A lone arginine stands out among the acidic loops and hydrophobic side chains of one site on Protein hit from Bifidobacterium. That site is the target of a helical, 66-residue minibinder.

Target sequence: MAHIEQSEQGDDCVFCVIVRGEAPCRPVMESRLALCFLSNDDQADYHLLVIPKRHAVNVLDCDAESLHAVADLAQRVGRHLVDDCGFDGVDLLNTSFVGDQSVMHLHVHLIARKYGDGLDTWPKLPGRSLGLDAAWRALR

Starting binder: DQEIFEFMAENAYDYEKVKAYWNELRKDPEIHRRAGELSYRAYKYMLSKGVDPDVAERIMWMMISH

Predicted structure:
Amino acid sequence: MAHIEQSEQGDDCVFCVIVRGEAPCRPVMESRLALCFLSNDDQADYHLLVIPKRHAVNVLDCDAESLHAVADLAQRVGRHLVDDCGFDGVDLLNTSFVGDQSVMHLHVHLIARKYGDGLDTWPKLPGRSLGLDAAWRALR
Amino acid sequence: DQEIFEFMAENAYDYEKVKAYWNELRKDPEIHRRAGELSYRAYKYMLSKGVDPDVAERIMWMMISH
């Protein structure tokens, strides 16, 4: 039987590949269990990603140690952006909704902010259609 | 999937063309969910065809942005 494990699945997670050093990335900060690198998309100048080195799809299936490492590194990077790089703040965004995720490896977006930068990282939602107590009861 | 990789490699230097092609394909929820997988496979395929690494990297990132 031919050696088929990796080639049959053919599908490496792009962020796992980055962690292994097998695809290019621009690292910003790293810890034992987490990596922060610059996102190479066209939408913002200072959009960073913080990921666990061990694969997890999102927050919901991530082991506690990795999740805590991601949170810790995100805090350290955010402080660095404000204290050392001259930004006014940082937005943290994450989705654990498979319908919105395009990479099935947990990643926290850090978007560095300056007053007047024109970014809309906090969009308006359409508003309530359900009463507050009804929503609360559905969650109990 | 091979058709996607061939399109990306053949048209790698027309960024807007590959972006438009990909954005139309990713309207399919199955393709959208596989963007992380397909992007890396497209990257490797483009490199195997001699596409400039910086160009291939840009396309890989475009495929997983959004």
């Amino acid at each position: 039987m031919a050696h088929i494990e990796q080639s049959e699945q053919g599908d490496d997670c792009v962020f796992c590949v980055i962690v292994r050093g097998e695809a290019p990335c621009r690292p910003v900060m790293e810890s034992r269990l987490a990596l922060c690198f610059l996102s190479n998309d066209d939408q913002a100048d200072y959009h960073l990603l913080v990921i666990p080195k061990r694969h997890a799809v999102n927050v919901l299936d991530c082991d506690a140690e990795s999740l805590h490492a991601v949170a810790d590194l995100a805090q350290r990077v955010g402080r660095h952006l404000v204290d050392d790089c001259g930004f006014d703040g940082v937005d943290l965004l994450n989705t654990s909704f498979v319908g919105d995720q395009s990479v099935m490896h947990l990643h926290v977006h850090l978007i560095a902010r300056k007053y007047g930068d024109g970014l809309d990282t906090w969009p308006k939602l359409p508003g309530r259609s359900l009463g507050l107590d009804a929503a609360w009861r559905a969650l109990r | 999937d091979q058709e996607i990789f061939e399109f990306m490699a053949e048209n790698a230097y027309d960024y807007e063309k590959v972006k438009a092609y990909w954005n139309e394909l990713r309207k399919d929820p199955e393709i959208h969910r596989r963007a992380g997988e397909l992007s890396y496979r497209a990257y490797k395929y483009m490199l195997s065809k001699g596409v400039d690494p910086d160009v291939a990297e840009r396309i890989m990132w475009m495929m997983i942005s959004h």

All structures and binding changes here come from computation, and none is measured. Each step edits the parent, meaning the best binder so far.

At the start, the binder's third helix lies against target Val14, Val17, Pro24 and the loop around Ser102. Its fourth helix reaches that arginine, target Arg26, and the strands carrying Phe37 and Leu49.

## Step 1: Tyr43 and Glu57

I'd call tyrosine 43 to phenylalanine with glutamate 57 to histidine a predicted loser for binding. Both original residues rest on target Pro24, and Glu57 also forms a salt bridge with target Arg26 and a hydrogen bond with Asn40. The variant cannot be placed confidently, perhaps for want of that negative charge. The parent stays.

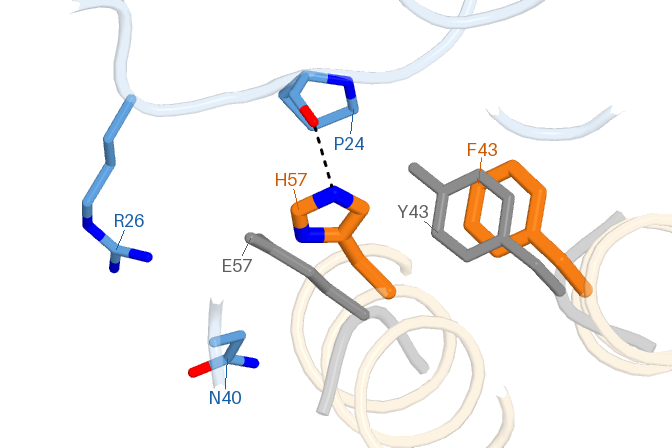
Tyrosine 43 to phenylalanine and glutamate 57 to histidine, old side chains gray and new ones orange, with target Pro24, Arg26 and Asn40 in blue. Each close-up shows one of several predicted models, with close polar atoms joined by dashes; the text counts only contacts that most of the models share.

## Step 2: Tyr40 and Met60

Against the parent, tyrosine 40 to glycine with methionine 60 to leucine loses on predicted affinity. Tyr40 covers target Val14 and Val17, and Met60 shares Val14. No reliable complex emerges. Glycine may uncover this hydrophobic patch and loosen the helix, though leucine could contribute.

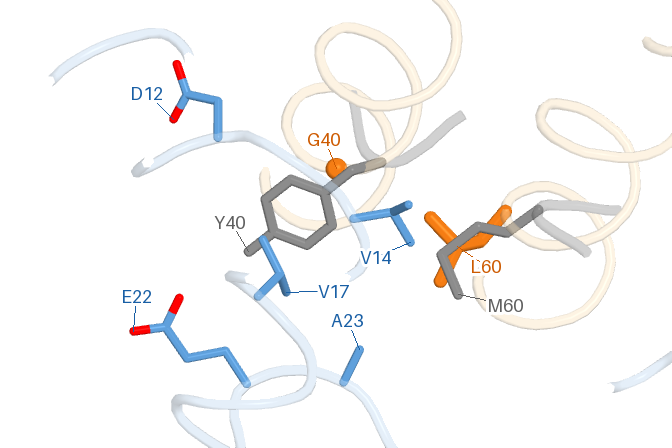
Tyrosine 40 to glycine and methionine 60 to leucine, near target Val14 and Val17.

## Step 3: Glu37 and Arg58

The computed binding verdict on glutamate 37 to tryptophan with arginine 58 to proline: worsened. Trp37 trades a like-charge pairing with target Asp11 for packing against Ser7 and Asp12. Pro58 grazes target Asn40, where arginine has no stable contact. However, binder Glu57 loses its hydrogen bond to target Asn40, and binder Trp61 leaves target Leu49, suggesting that proline distorts their helix.

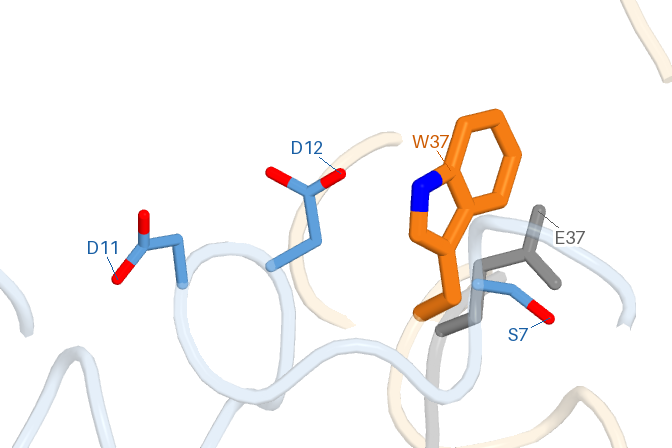
Glutamate 37 to tryptophan, with target Ser7, Asp11 and Asp12.

## Step 4: Trp61 and Ser65

With tryptophan 61 to threonine and serine 65 to asparagine, the modelled variant looks like a worse binder than the parent. Trp61 spreads over target Phe37, Ser39, Asn40 and Leu49, while Ser65 only brushes Asp41 and Gln43. Placement becomes uncertain, plausibly because threonine cannot cover the area of an indole ring.

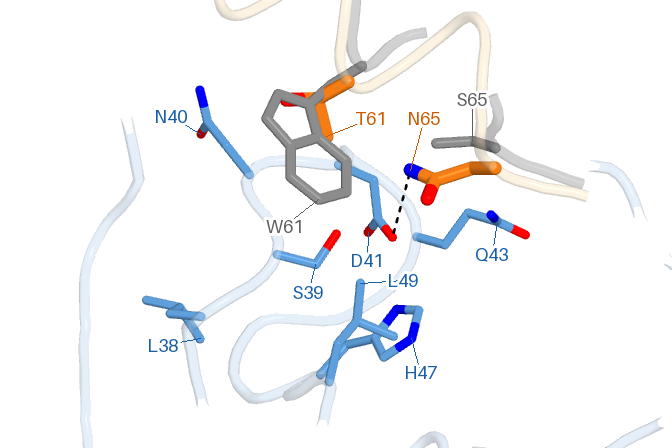
Tryptophan 61 to threonine and serine 65 to asparagine, near target Ser39, Asn40, Asp41 and Leu49.

## Step 5: Tyr15 and Glu57

Changing tyrosine 15 to tryptophan and glutamate 57 to arginine sharply reduces predicted affinity. Tyr15 hardly reaches target Asp42, whereas Glu57 pairs with target Arg26. Reversing the charge could turn attraction into repulsion, but there is no trustworthy structure to check, and neither edit is isolated.

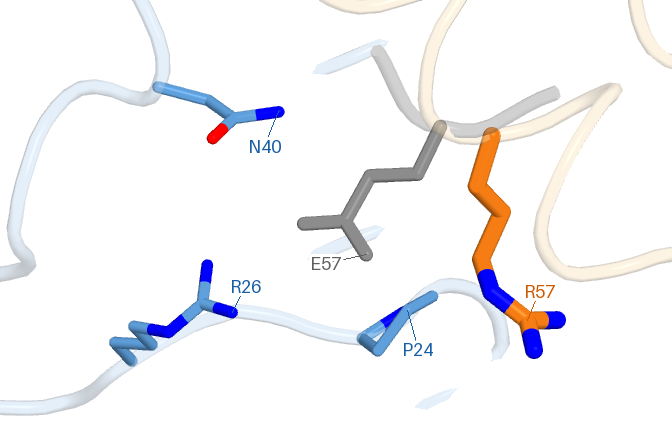
Glutamate 57 to arginine, with target Pro24, Arg26 and Asn40.

## Step 6: Tyr43

The tyrosine 43 to isoleucine variant shows much poorer predicted binding. Tyr43 lies against target Pro24, and this edit alone leaves the binder without a convincing placement. Aromatic faces stack well on proline rings, a fit that branched isoleucine probably cannot reproduce.

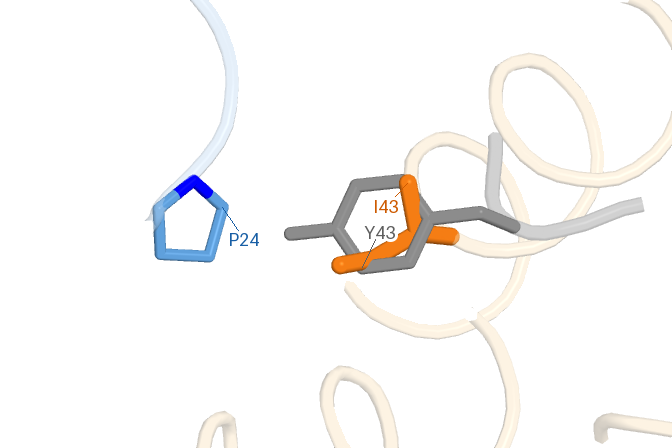
Tyrosine 43 to isoleucine, beside target Pro24.

## Step 7: Arg33 and Glu57

I'd call arginine 33 to asparagine with glutamate 57 to glutamine a loser for predicted binding. Arg33 leans on target Met104 in the parent, but the variant's contacts are unresolved. Glutamine keeps glutamate's shape without the charge that complements target Arg26, which may explain the loss.

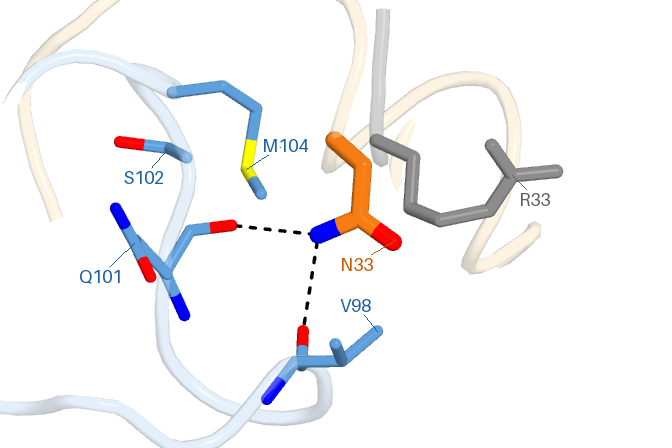
Arginine 33 to asparagine, with target Val98, Gln101, Ser102 and Met104.

## Step 8: His32 and Trp61

Against the parent, histidine 32 to tyrosine with tryptophan 61 to leucine loses heavily on computed affinity. His32 hydrogen-bonds to the backbone of target Gly99, and Trp61 covers the target's strands. No dependable arrangement replaces these contacts. Shrinking Trp61 is again a suspect, again with a second edit present.

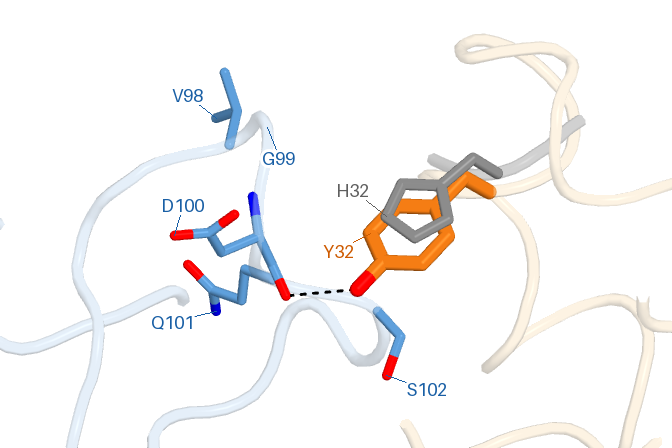
Histidine 32 to tyrosine, beside target Val98 through Ser102.

## Step 9: Arg33

The predicted binding verdict on arginine 33 to phenylalanine: about steady. Either side chain rests on target Met104, suggesting that this contact needs no positive charge. Binder His32 gains a hydrogen bond to the backbone of target Val98, without evident benefit. The starting design remains the parent.

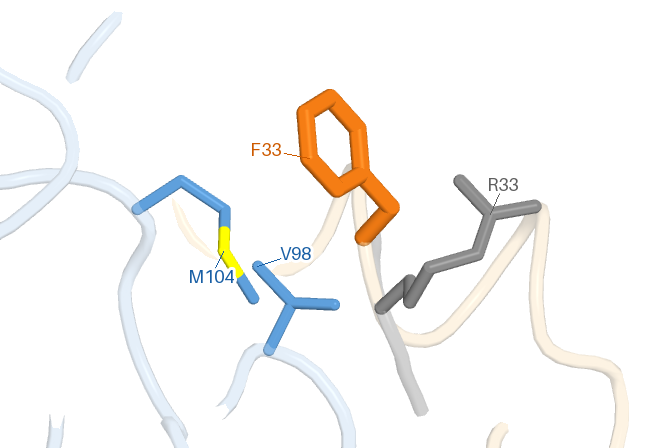
Arginine 33 to phenylalanine, with target Val98 and Met104.

## Step 10: Glu37 and Glu57

With glutamate 37 to leucine and glutamate 57 to valine, the variant looks like a worse binder in the prediction, and its position is unsettled. Glu37 sits near a like charge, target Asp11, but Glu57 faces an opposite one, target Arg26. Losing the salt bridge may outweigh any relief from repulsion.

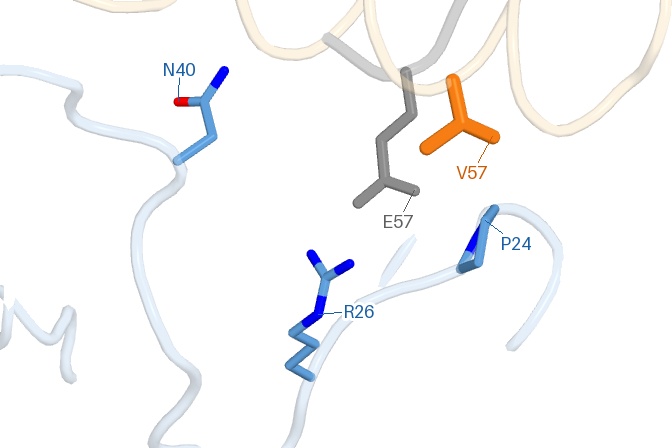
Glutamate 57 to valine, with target Pro24, Arg26 and Asn40.

## Step 11: His32 and Glu37

Changing histidine 32 to phenylalanine and glutamate 37 to glutamine enhances predicted affinity. Phe32 gives up the hydrogen bond to target Gly99 and lies along Asp100, Gln101 and Ser102. Neutral Gln37 removes the like charge near target Asp11 and settles against Asp12.

Binder Gly36 and His66 also gain hydrogen bonds to the backbones of target Val14 and Asp100, respectively. Broader packing and less repulsion may both help, and both edits enter the new parent.

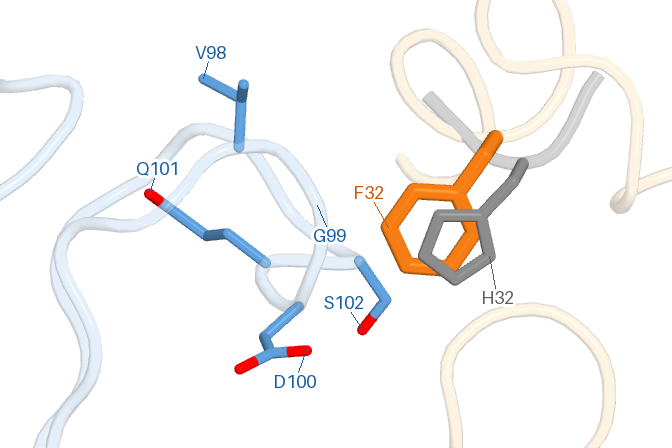
Histidine 32 to phenylalanine, beside target Val98 through Ser102.

## Step 12: Arg33

The arginine 33 to asparagine variant shows better predicted binding and becomes the parent. Where arginine simply leans on target Met104, the short amide hydrogen-bonds to the backbones of target Val98 and Gln101, apparently a good match for this loop. Binder Ala35 also gains contact with target Ser102. The same edit appears in step 7, where its partner edit or the older parent presumably masks its value.

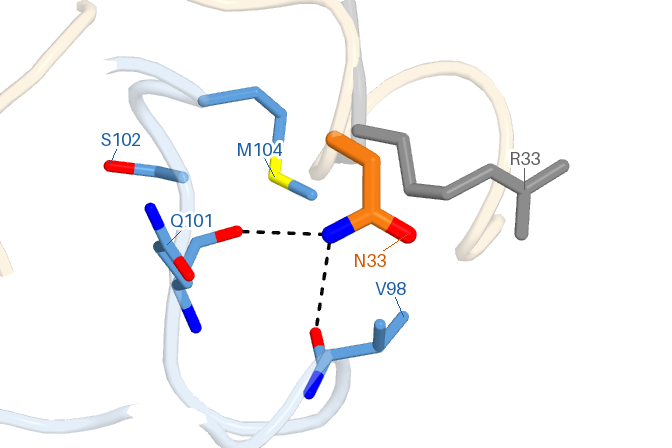
Arginine 33 to asparagine, with target Val98, Gln101, Ser102 and Met104.

## Step 13: Ala35

I'd call alanine 35 to leucine a heavy loser for modelled binding. Leucine still touches target Ser102, but binder Asn33 loses its hydrogen bonds to the loop, and binder Glu57 its bond to target Asn40. The extra bulk probably wedges the surfaces apart.

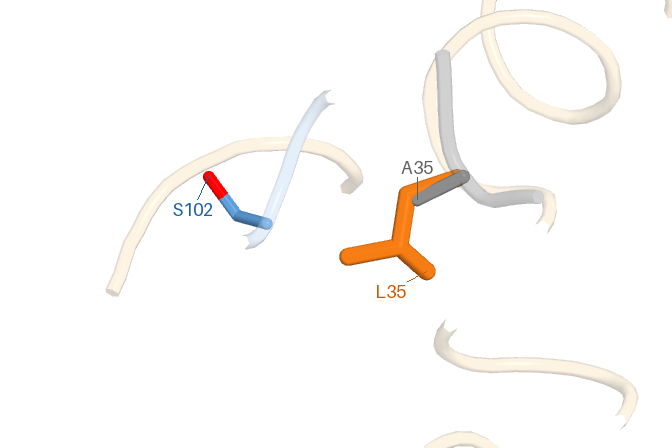
Alanine 35 to leucine, beside target Ser102.

## Step 14: Ala35 and Gly36

Against the parent, alanine 35 to valine with glycine 36 to proline loses badly on predicted affinity. Ala35 meets target Ser102, and Gly36 bonds backbone to backbone with target Val14. The variant yields no credible complex. Both edits add bulk where space seems tight, and proline also lacks a backbone amide hydrogen.

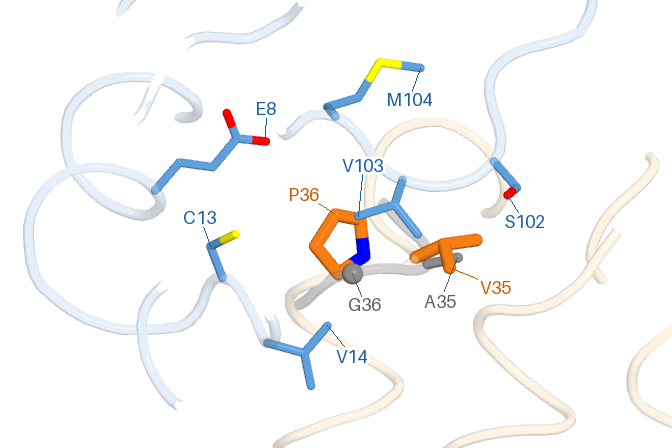
Alanine 35 to valine and glycine 36 to proline, near target Val14 and Ser102.

## Step 15: His66

The computed binding verdict on histidine 66 to serine: essentially steady. Serine gives up a hydrogen bond to the backbone of target Asp100 and merely skims Gln43. That bond at the binder's tip seems to matter little, and the parent keeps histidine.

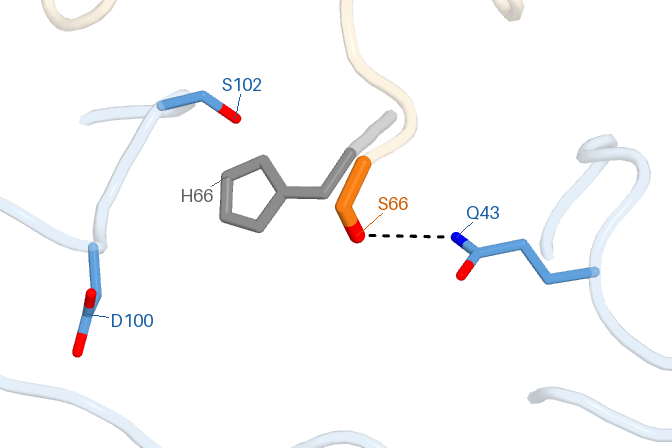
Histidine 66 to serine, with target Gln43, Asp100 and Ser102.

## Step 16: Met62 and Ser65

With methionine 62 to leucine and serine 65 to methionine, the modelled variant looks like a better binder than the parent. Ser65 scarcely reaches target Asp41, while the longer Met65 presses against both Asp41 and His47. Position 62 makes no lasting contact either way, and binder His66 loses its bond to target Asp100. The added packing is a plausible cause, but the edits are untested separately. Both carry forward.

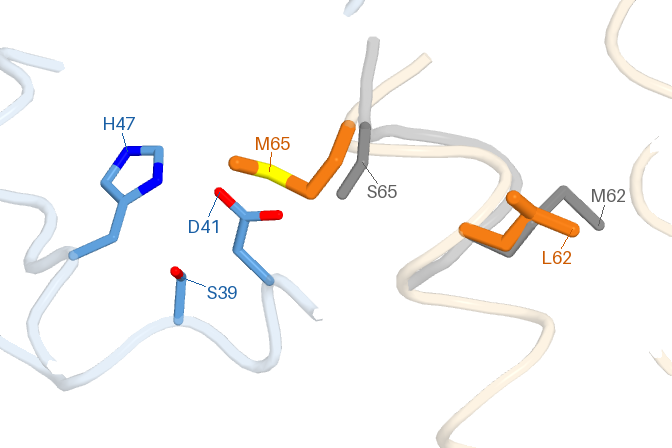
Methionine 62 to leucine and serine 65 to methionine, with target Ser39, Asp41 and His47.

## Step 17: Binder Arg26

Changing the binder's arginine 26 to lysine reduces predicted affinity. Neither side chain consistently touches the target. Binder Lys19 gains a salt bridge with target Asp42 while binder Met65 leaves target His47, but no direct contact explains the result.

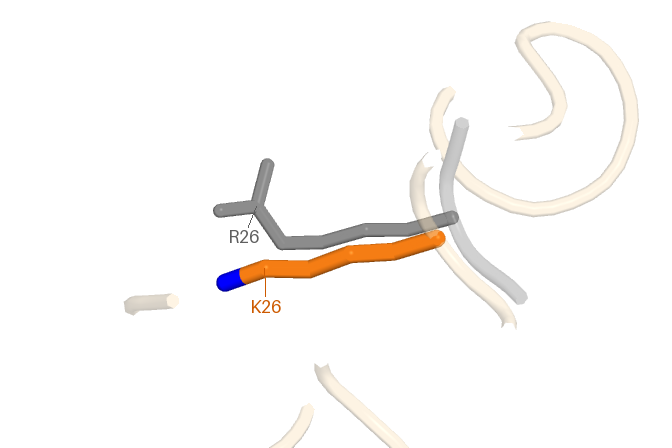
Binder arginine 26 to lysine, with no target residue close enough to draw.

## Step 18: Pro29 and Tyr40

The variant with proline 29 to isoleucine and tyrosine 40 to phenylalanine shows poorer computed binding. Ile29 newly reaches target Val98 and Gly99, and Phe40 keeps tyrosine's contacts with target Val14, Val17 and Ala23. Binder Lys19 and Met65 gain contact with target Asp42, and binder His66 bonds to target Asp100 again, although Met65 leaves target His47. These mostly added contacts do not explain the decline.

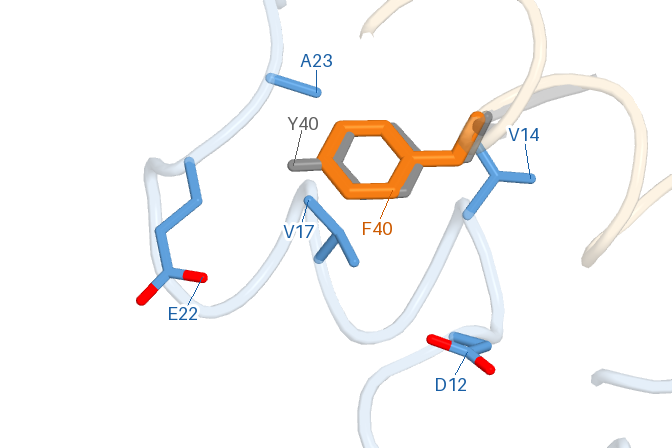
Tyrosine 40 to phenylalanine, near target Val14, Val17 and Ala23.

## Step 19: Tyr43 and His66

I'd call tyrosine 43 to glutamate with histidine 66 to asparagine a major loser for predicted binding. Tyr43 rests on target Pro24, His66 only grazes target Ser102, and the variant cannot be positioned reliably. Given steps 6 and 15, losing the tyrosine ring is the likelier cause.

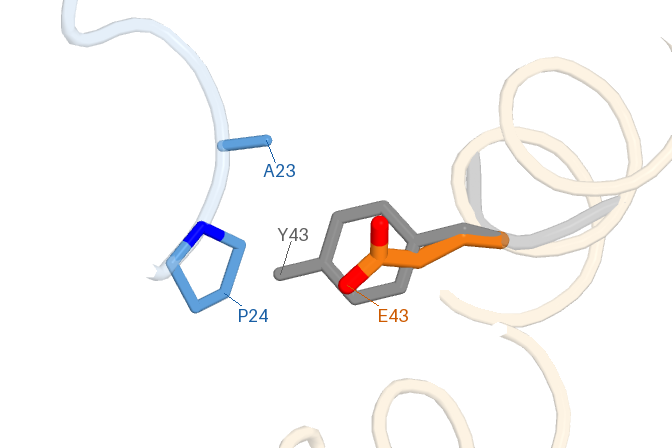
Tyrosine 43 to glutamate, with the variant laid onto the parent's pose beside target Ala23 and Pro24.

## The resulting design

The best design comes from step 16, with a confidently modelled interface and far better predicted binding than the start. It carries Phe32, Asn33, Gln37, Leu62 and Met65.

Final binder: DQEIFEFMAENAYDYEKVKAYWNELRKDPEIFNRAGQLSYRAYKYMLSKGVDPDVAERIMWLMIMH

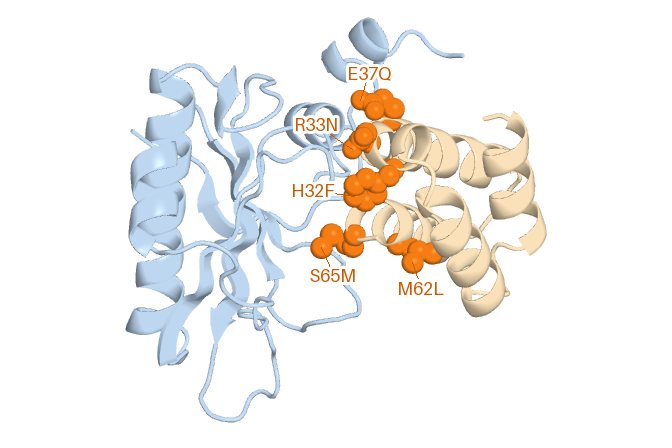
The whole final complex, target pale blue and binder pale orange, with side chains that differ from the start as orange spheres.

## What this target wants

On the binder's third helix, the predictions favor an aromatic ring at 32 and a short amide at 33, to pack against and hydrogen-bond with the target loop from Val98 to Met104. They favor small residues at 35 and 36, and neutral glutamine at 37 beside target Asp11 and Asp12, although the gains at 32 and 37 are seen only together. Tyrosines at 40 and 43 cover the target's Val14 patch and Pro24.

On the fourth helix, they favor glutamate at 57 opposite target Arg26, and tryptophan at 61 across target Phe37 and Leu49. Hydrophobic Met60 and Ile64 meet target Val14, while Met65, introduced with Leu62, extends the interface to target His47.

The clearest things to avoid are removing the ring at 43 and adding bulk at 35. Paired edits also argue against losing the negative charge at 57, shrinking 40 or 61, and putting proline within either contact helix.